Shaping a minibinder against an IstB-like protein

Our target is an IstB-like ATP-binding domain-containing protein from Bacteroidales, possibly just one domain of it. The site is a mostly helical surface where small and oily side chains lie among acidic ones.

The target sequence: MDVELLKSQLLHRKITIGRFRLPYSYEQTKDMLLAAYQAEVEYRCRHFTTCEEFESQREQIARFLTGNSEKFGLFFSGMCGNGKTTWLKAIRTLINSLNLRHPQTNSSYSVSLWNARELAYRCKDEYQEWARIARLPILAIDDFGTDPKEIISFGNCLTPMIDLITKRYEEQLFTLFTTNLTFSQIKEKYEERIADRLIEMVVPIRFGNGSYRS

Our 66-residue starting binder: MIEARRYGNVLIIREGRYRIFYVFSANFVVILRYDRRGRGTELAVSPDRRYARRLIRRARRLLRRQ

Computed backbone of the complex, before any changes:
Amino acid sequence: MDVELLKSQLLHRKITIGRFRLPYSYEQTKDMLLAAYQAEVEYRCRHFTTCEEFESQREQIARFLTGNSEKFGLFFSGMCGNGKTTWLKAIRTLINSLNLRHPQTNSSYSVSLWNARELAYRCKDEYQEWARIARLPILAIDDFGTDPKEIISFGNCLTPMIDLITKRYEEQLFTLFTTNLTFSQIKEKYEERIADRLIEMVVPIRFGNGSYRS
Amino acid sequence: MIEARRYGNVLIIREGRYRIFYVFSANFVVILRYDRRGRGTELAVSPDRRYARRLIRRARRLLRRQ
């Protein structure tokens, strides 16, 4: 057996097994995303409208959820309220409705959604719960960048989101983010290596001039 | 009274305080419930498969007549 070929095969298997994927076609997933998004918009008492930006986002998300990207997260970014949180909630609704089983643990996949600021303070207030959340197979973090970088607890300096992102990067855990920050602003606030890790982890889904459509 | 329409490949059904979003190709269902004031009170995926299946069947018949 060629040792280098075996190493490559084992590494490839680990990456493939560790990445969440829907057992649906690209086209089925696009339709399910549309249904989940419409339901979420109407739940929030909003009127659903479509545009090229929405369609592009839906296609990118469907491609990520059904494809073979080495990325293991989604990063919704933009300066204004362009439906980033609505997409996060729609994806949660989609995944939580399917009762998919994790191939190694046989537990049901579910998306846990947390506001970034609240999650950061959980590190101080309920550390064991924060640590459990940090290891969840699928985690959605809303409004990333609104959290304090550092929290002082009994004289100790905690860095909750830095530590969380580091762990999820190392374990290649499916993570979704919404943020109003650019990667440059993330680098300035947190650290260059955190911004670099995010770039390696996630497919960026950008929100631009969507507000002109409201 | 049941109301149904199609938006893309999503079948949207309303009966009383329920709205159902259904994708036939994936057998995917999301159910939204409203209170008496018309505000969404719960987003549930499939609290009653028999009820949802019945409404979907009726809605599909209604849309074929159009």

The binder lays its strands across target A35 and A39, with target D31 toward one end and target E42 and Y43 toward the other. Every structure and binding change we discuss is computed, not measured. We compare each variant with the current lead, initially this starting design, and changes are always in the binder.

We begin with N9I+V10E+F21I+R39E. Binder N9 hydrogen-bonds to target D31, V10 rests on target L34 and A35, F21 covers target A35, Q38, A39 and E42, and R39 grazes target C45. This variant is predicted to bind far more weakly than the current lead. No reliable pose emerges, though putting a charge against oily L34 is one plausible cost.

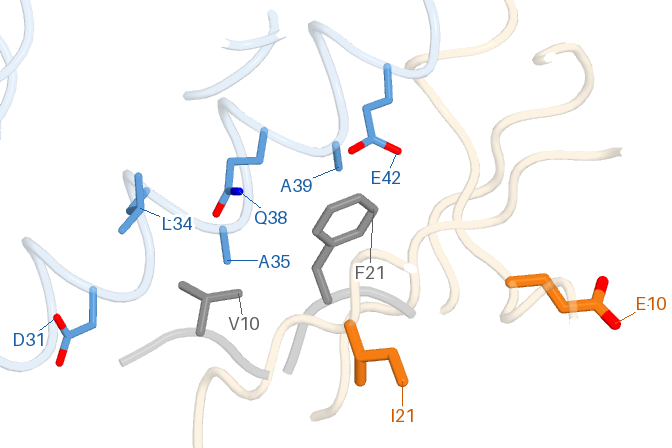
V10E+F21I laid onto the earlier pose near target L34, A35, Q38 and E42, with old side chains gray, new ones orange and target residues blue. Throughout, dashed lines are the polar contacts of just the one model drawn; some don't hold up in repeat predictions, and the text doesn't count them.

Now take F21V alone, replacing that ring on the third strand, over target A35, Q38, A39 and E42. The outcome is a much less stable modelled complex. Valine reaches only the two alanines, and binder Y7 loses target L34 and F48. Despite a few gains elsewhere, position 21 appears to need a large side chain.

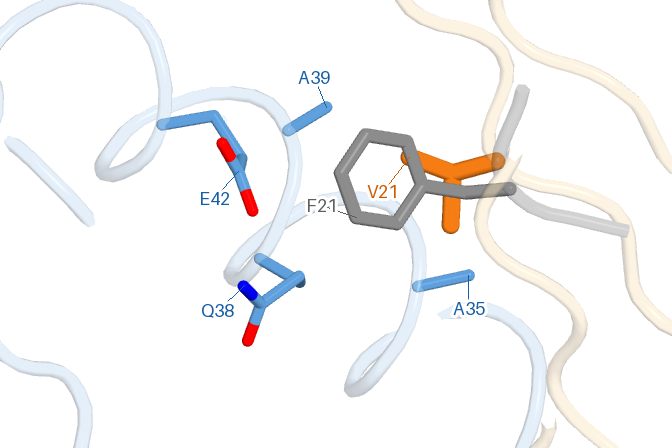
F21V beside target A35, Q38, A39 and E42.

In R19I+V23I+L43M, we change an arginine salt-bridged to target E42, a valine against target D31 and a leucine on target A39 and Y43. This variant is expected to show far weaker binding. Its placement is uncertain, so the missing positive charge is only a suspect.

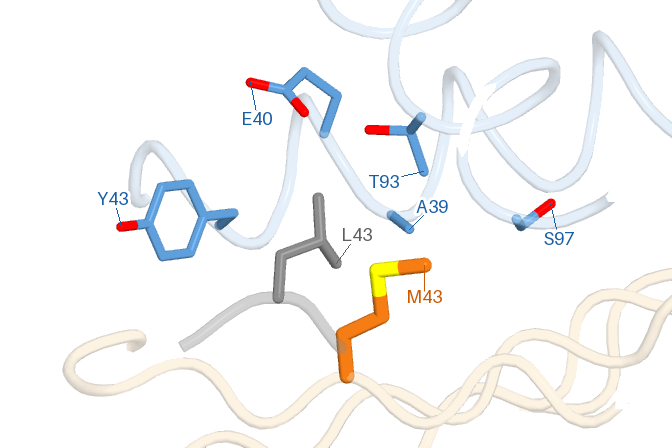
L43M laid onto the earlier pose near target A39, Y43 and T93.

G40P replaces a fifth-strand glycine that just brushes target Y43 and C45. What it does, basically, is boost predicted binding. Proline settles against both residues, probably supplying surface that glycine lacks, and perhaps stiffening the backbone. We carry G40P forward.

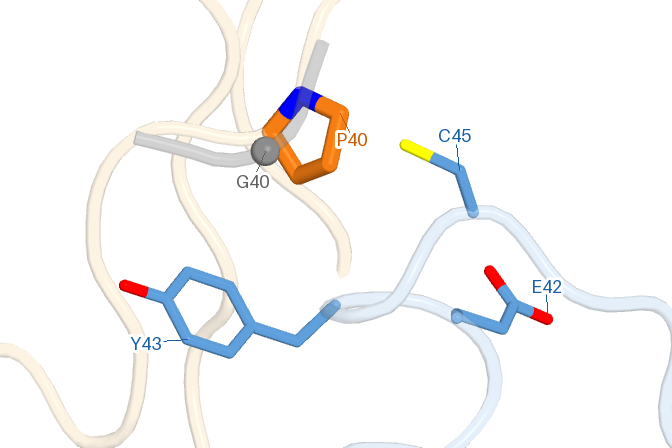
G40P beside target E42, Y43 and C45.

A26S changes a loop alanine nestled against target Y24, Q28 and M32. This binder is predicted to bind about as strongly as the current lead, which stays. Serine keeps target Y24 and M32, and is presumably small enough to fit.

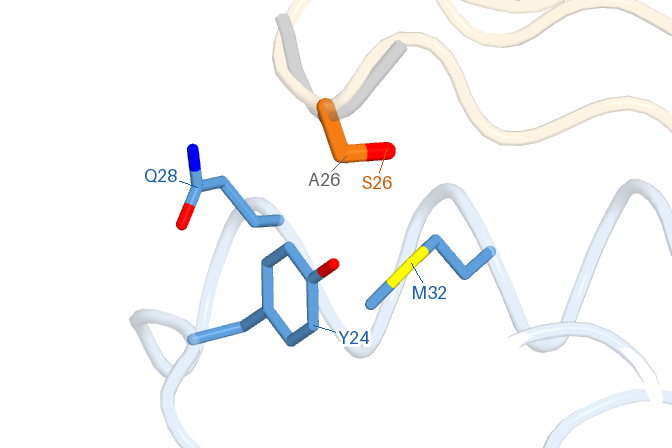
A26S beside target Y24, Q28 and M32.

R5K swaps a first-strand arginine that scarcely reaches target E42. The modelled complex comes out about as stable as before, and we keep arginine. Lysine finds no lasting partner, suggesting that this position contributes little.

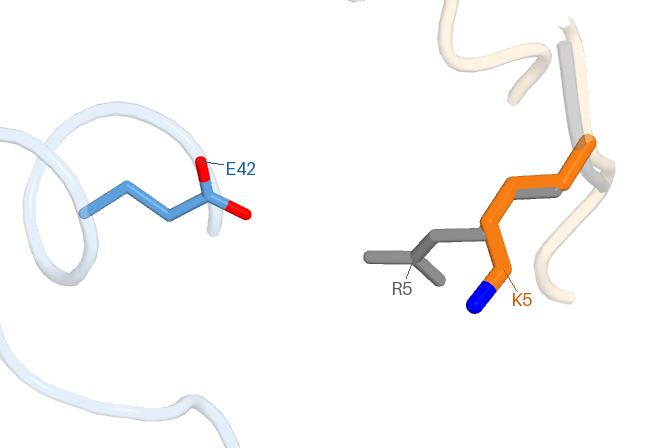
R5K near target E42.

E15Y+Y18W+N27F+T41S alters four strand positions, of which only T41 even skims the target, at Y43. We expect much weaker binding from this variant. None of the new side chains holds a contact, while binder R19 and F21 stop pressing on target E42, and binder F28 leaves target S97. The sheet may shift, but the contacts don't tell us why.

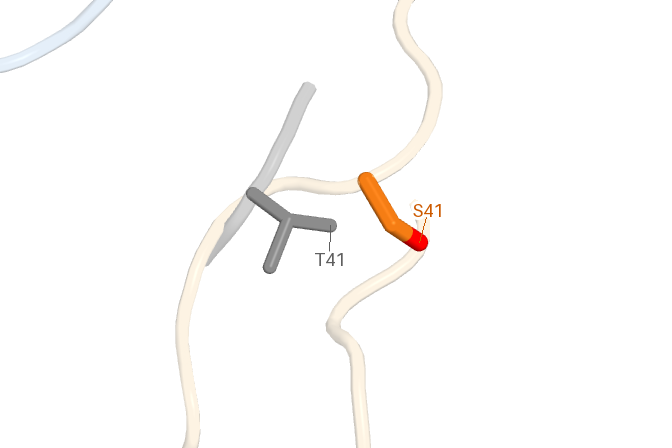
T41S, with the old binder laid onto the new pose and no target residue close enough to draw.

Next comes N9K+F21W+E42F+A44N. In the current lead, N9 hydrogen-bonds to target D31 and F21 lies on target Q38, A39 and E42. The binder's own E42 grazes target Y43, and A44 grazes target T93 and S97. Together, the changes strengthen predicted binding, and we keep all four.

Tryptophan spans target A35 as well as the earlier three, and F42 covers target A39, E40 and Y43. K9 stays against target D31, and N44 lightly meets target N96 and S97. A few contacts go, including binder P40's with target C45. More aromatic surface and less negative charge facing an acidic site probably help, but we can't credit any single change.

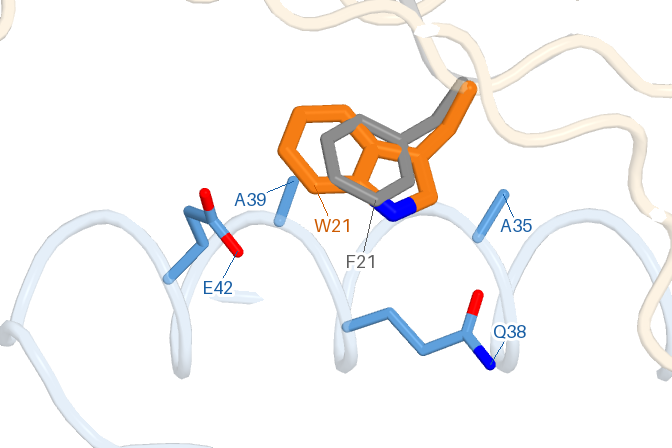
F21W beside target A35, Q38, A39 and E42.

A26H returns us to the alanine against target Y24, Q28 and M32. This binder is computed to bind more weakly than the current lead. Histidine loses target Y24, and binder S25 loses its backbone hydrogen bond to target Q28, although binder N44 gains a bond to target N96. The ring may crowd this loop where serine fits.

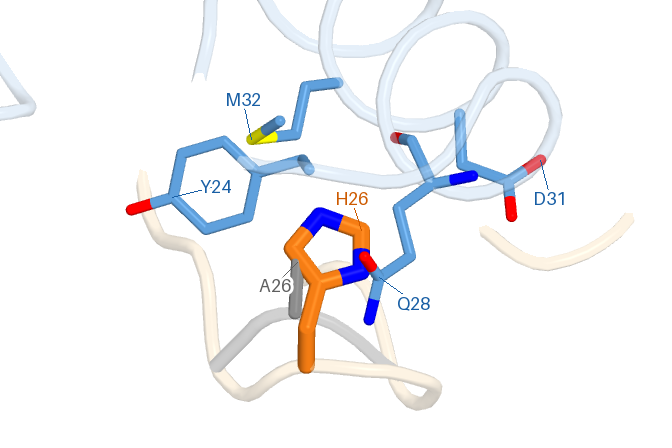
A26H among target Y24, Q28, D31 and M32.

V10L+R19Q+V23L+L32G runs across the sheet. V10 touches target L34 and A35, R19 pairs with target E42, V23 meets target D31 and M32, and L32 lies on target E42 and Y43. The predicted outcome is a strongly destabilized complex, with no trustworthy pose. Glycine may weaken the strand and leave a hole, though any of the four could contribute.

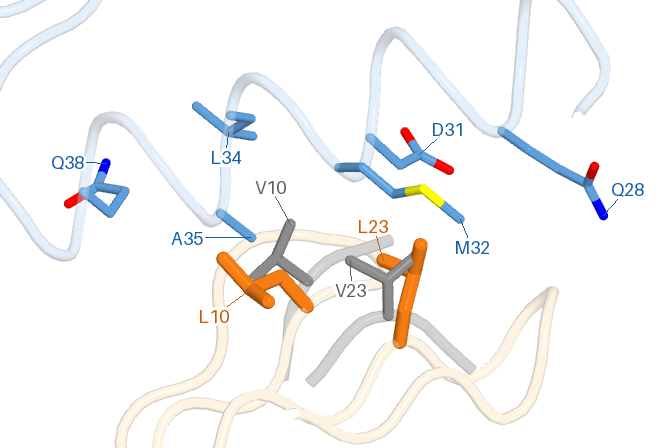
V10L+V23L near target D31, M32, L34 and A35.

With Y7I+R19Q+Y34E, we replace the tyrosine on target L34 and F48, the arginine paired with target E42, and another tyrosine at that glutamate's edge. Binding is expected to be far weaker. Again the pose is unresolved, but removing a positive charge and adding a negative one near target E42 seems unfavorable.

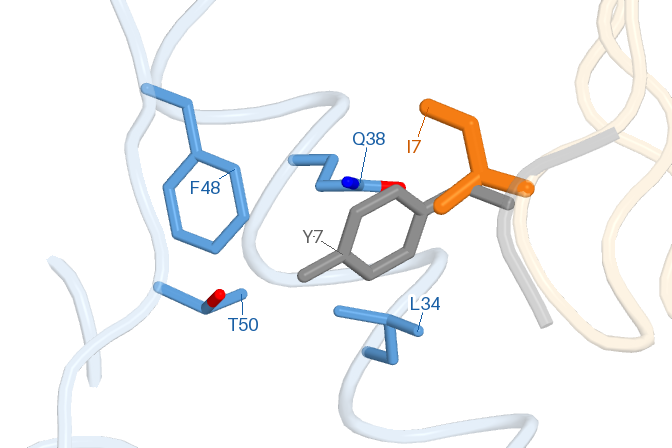
Y7I near target L34, Q38, F48 and T50.

Consider Y7R+R14K+V23A+A26L. Y7 rests on target L34 and F48, R14 forms a salt bridge with target E42, V23 touches target D31 and M32, and A26 meets target Y24, Q28 and M32. Basically, this set reduces predicted binding. Leucine retains alanine's partners, but R7 loses target L34, K14 loses the bridge, and A23 loses target M32. Those losses may add up.

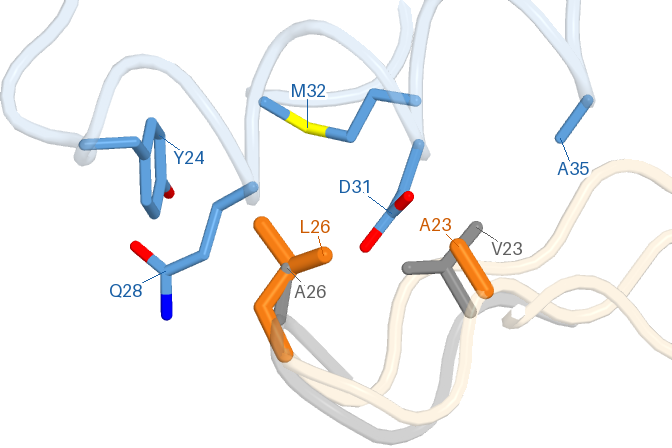
A26L+V23A beside target Y24, Q28, D31 and M32.

In I12H+W21I+L32R+P40L, the original I12 skims target Q38, W21 covers its four target partners, L32 lies on target E42 and Y43, and P40 also meets that tyrosine. The result is a greatly destabilized complex in the prediction. H12 hydrogen-bonds to target Q38, and R32 to the backbone of target A39. However, I21 misses target E42, positions 32 and 40 let go of target Y43, and binder F42 loses target A39 and E40. New hydrogen bonds apparently don't repay that lost packing.

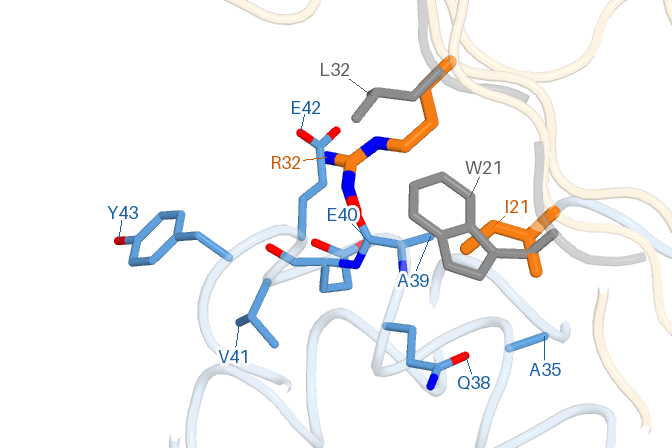
W21I+L32R beside target A35, Q38, A39, E42 and Y43.

G8E+A52V+R64A changes one loop position and two in the binder's helix, none in regular contact with the target. This variant is expected to show stronger binding, and it becomes the current lead. E8 leans on target L34 and forms a salt bridge with target R58, despite sitting near the target's acidic D31 and E55. V52 and A64 stay off the interface, so the new bridge is a tempting explanation, but no variant isolates it.

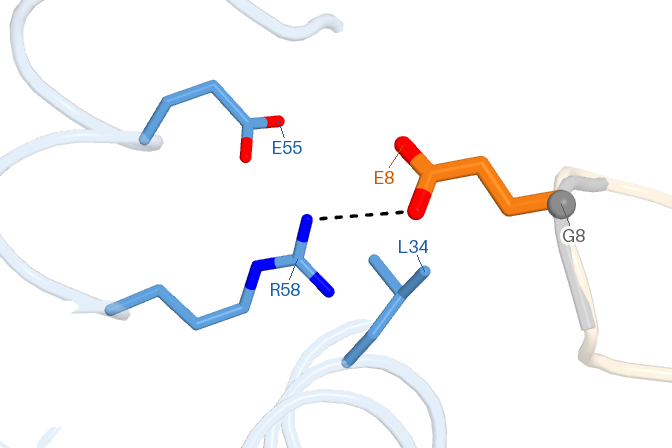
G8E beside target L34, E55 and R58.

Now R19Y+V29S+P40D+F42L. R19 pairs with target E42, V29 brushes target S97, P40 rests on target Y43, and F42 covers target A39, E40 and Y43. This binder is predicted to bind far more weakly. Y19 and S29 hold no contacts, D40 only grazes the surface, and L42 keeps just target Y43. Losing both the bridge and the packing is the likely cost.

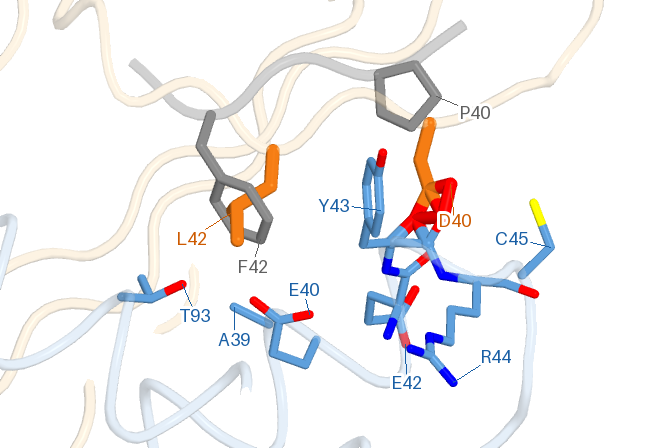
F42L+P40D near target A39, E40, Y43 and C45.

E3R+T41S+R53K+R60E changes two strand and two helix positions, all without steady target partners. The outcome is a complex of essentially unchanged predicted stability, so the current lead stays. Only S41 approaches the target, faintly touching Y43, which suggests that these positions are peripheral.

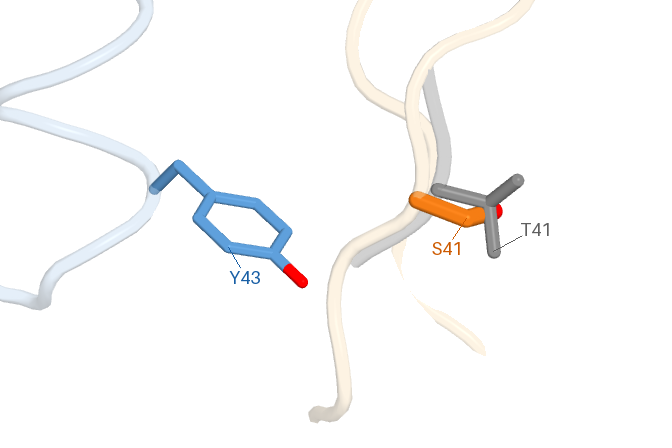
T41S near target Y43.

Our best design therefore carries G8E+N9K+F21W+G40P+E42F+A44N+A52V+R64A, and is predicted to bind far more strongly than the start.

Its sequence: MIEARRYEKVLIIREGRYRIWYVFSANFVVILRYDRRGRPTFLNVSPDRRYVRRLIRRARRLLARQ

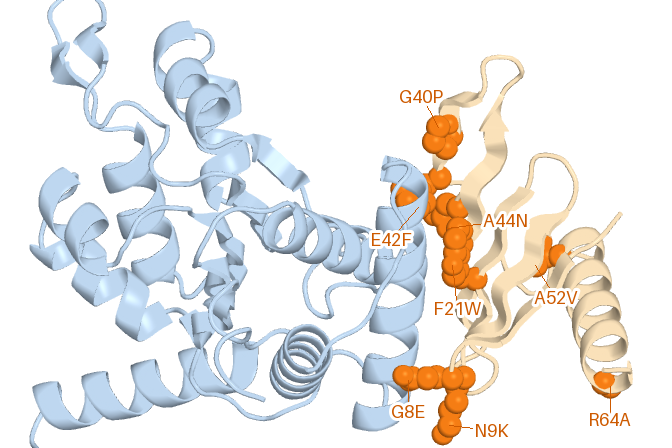
The final complex, with the target pale blue, the binder pale orange and side chains that differ from the start as orange spheres.

So what does this target want? The predictions favor a large aromatic at binder position 21, spanning target A35, Q38, A39 and E42, with binder L32, P40 and F42 gathered around target Y43. Of the changes we keep, only the proline is shown to help on its own. They also favor keeping binder Y7 and V10 on target L34, and the best design retains F28 against target M32, L94 and L98.

Around that core, the favored design has arginines at 14 and 19 facing target E42, a glutamate at 8 near target R58, and a small residue at 26, where serine does about as well as alanine. The predictions argue against shrinking position 21 or putting histidine at 26. More tentatively, since those changes come in groups, they argue against giving up R19 or putting charges at the packing positions 7, 10, 32 and 40.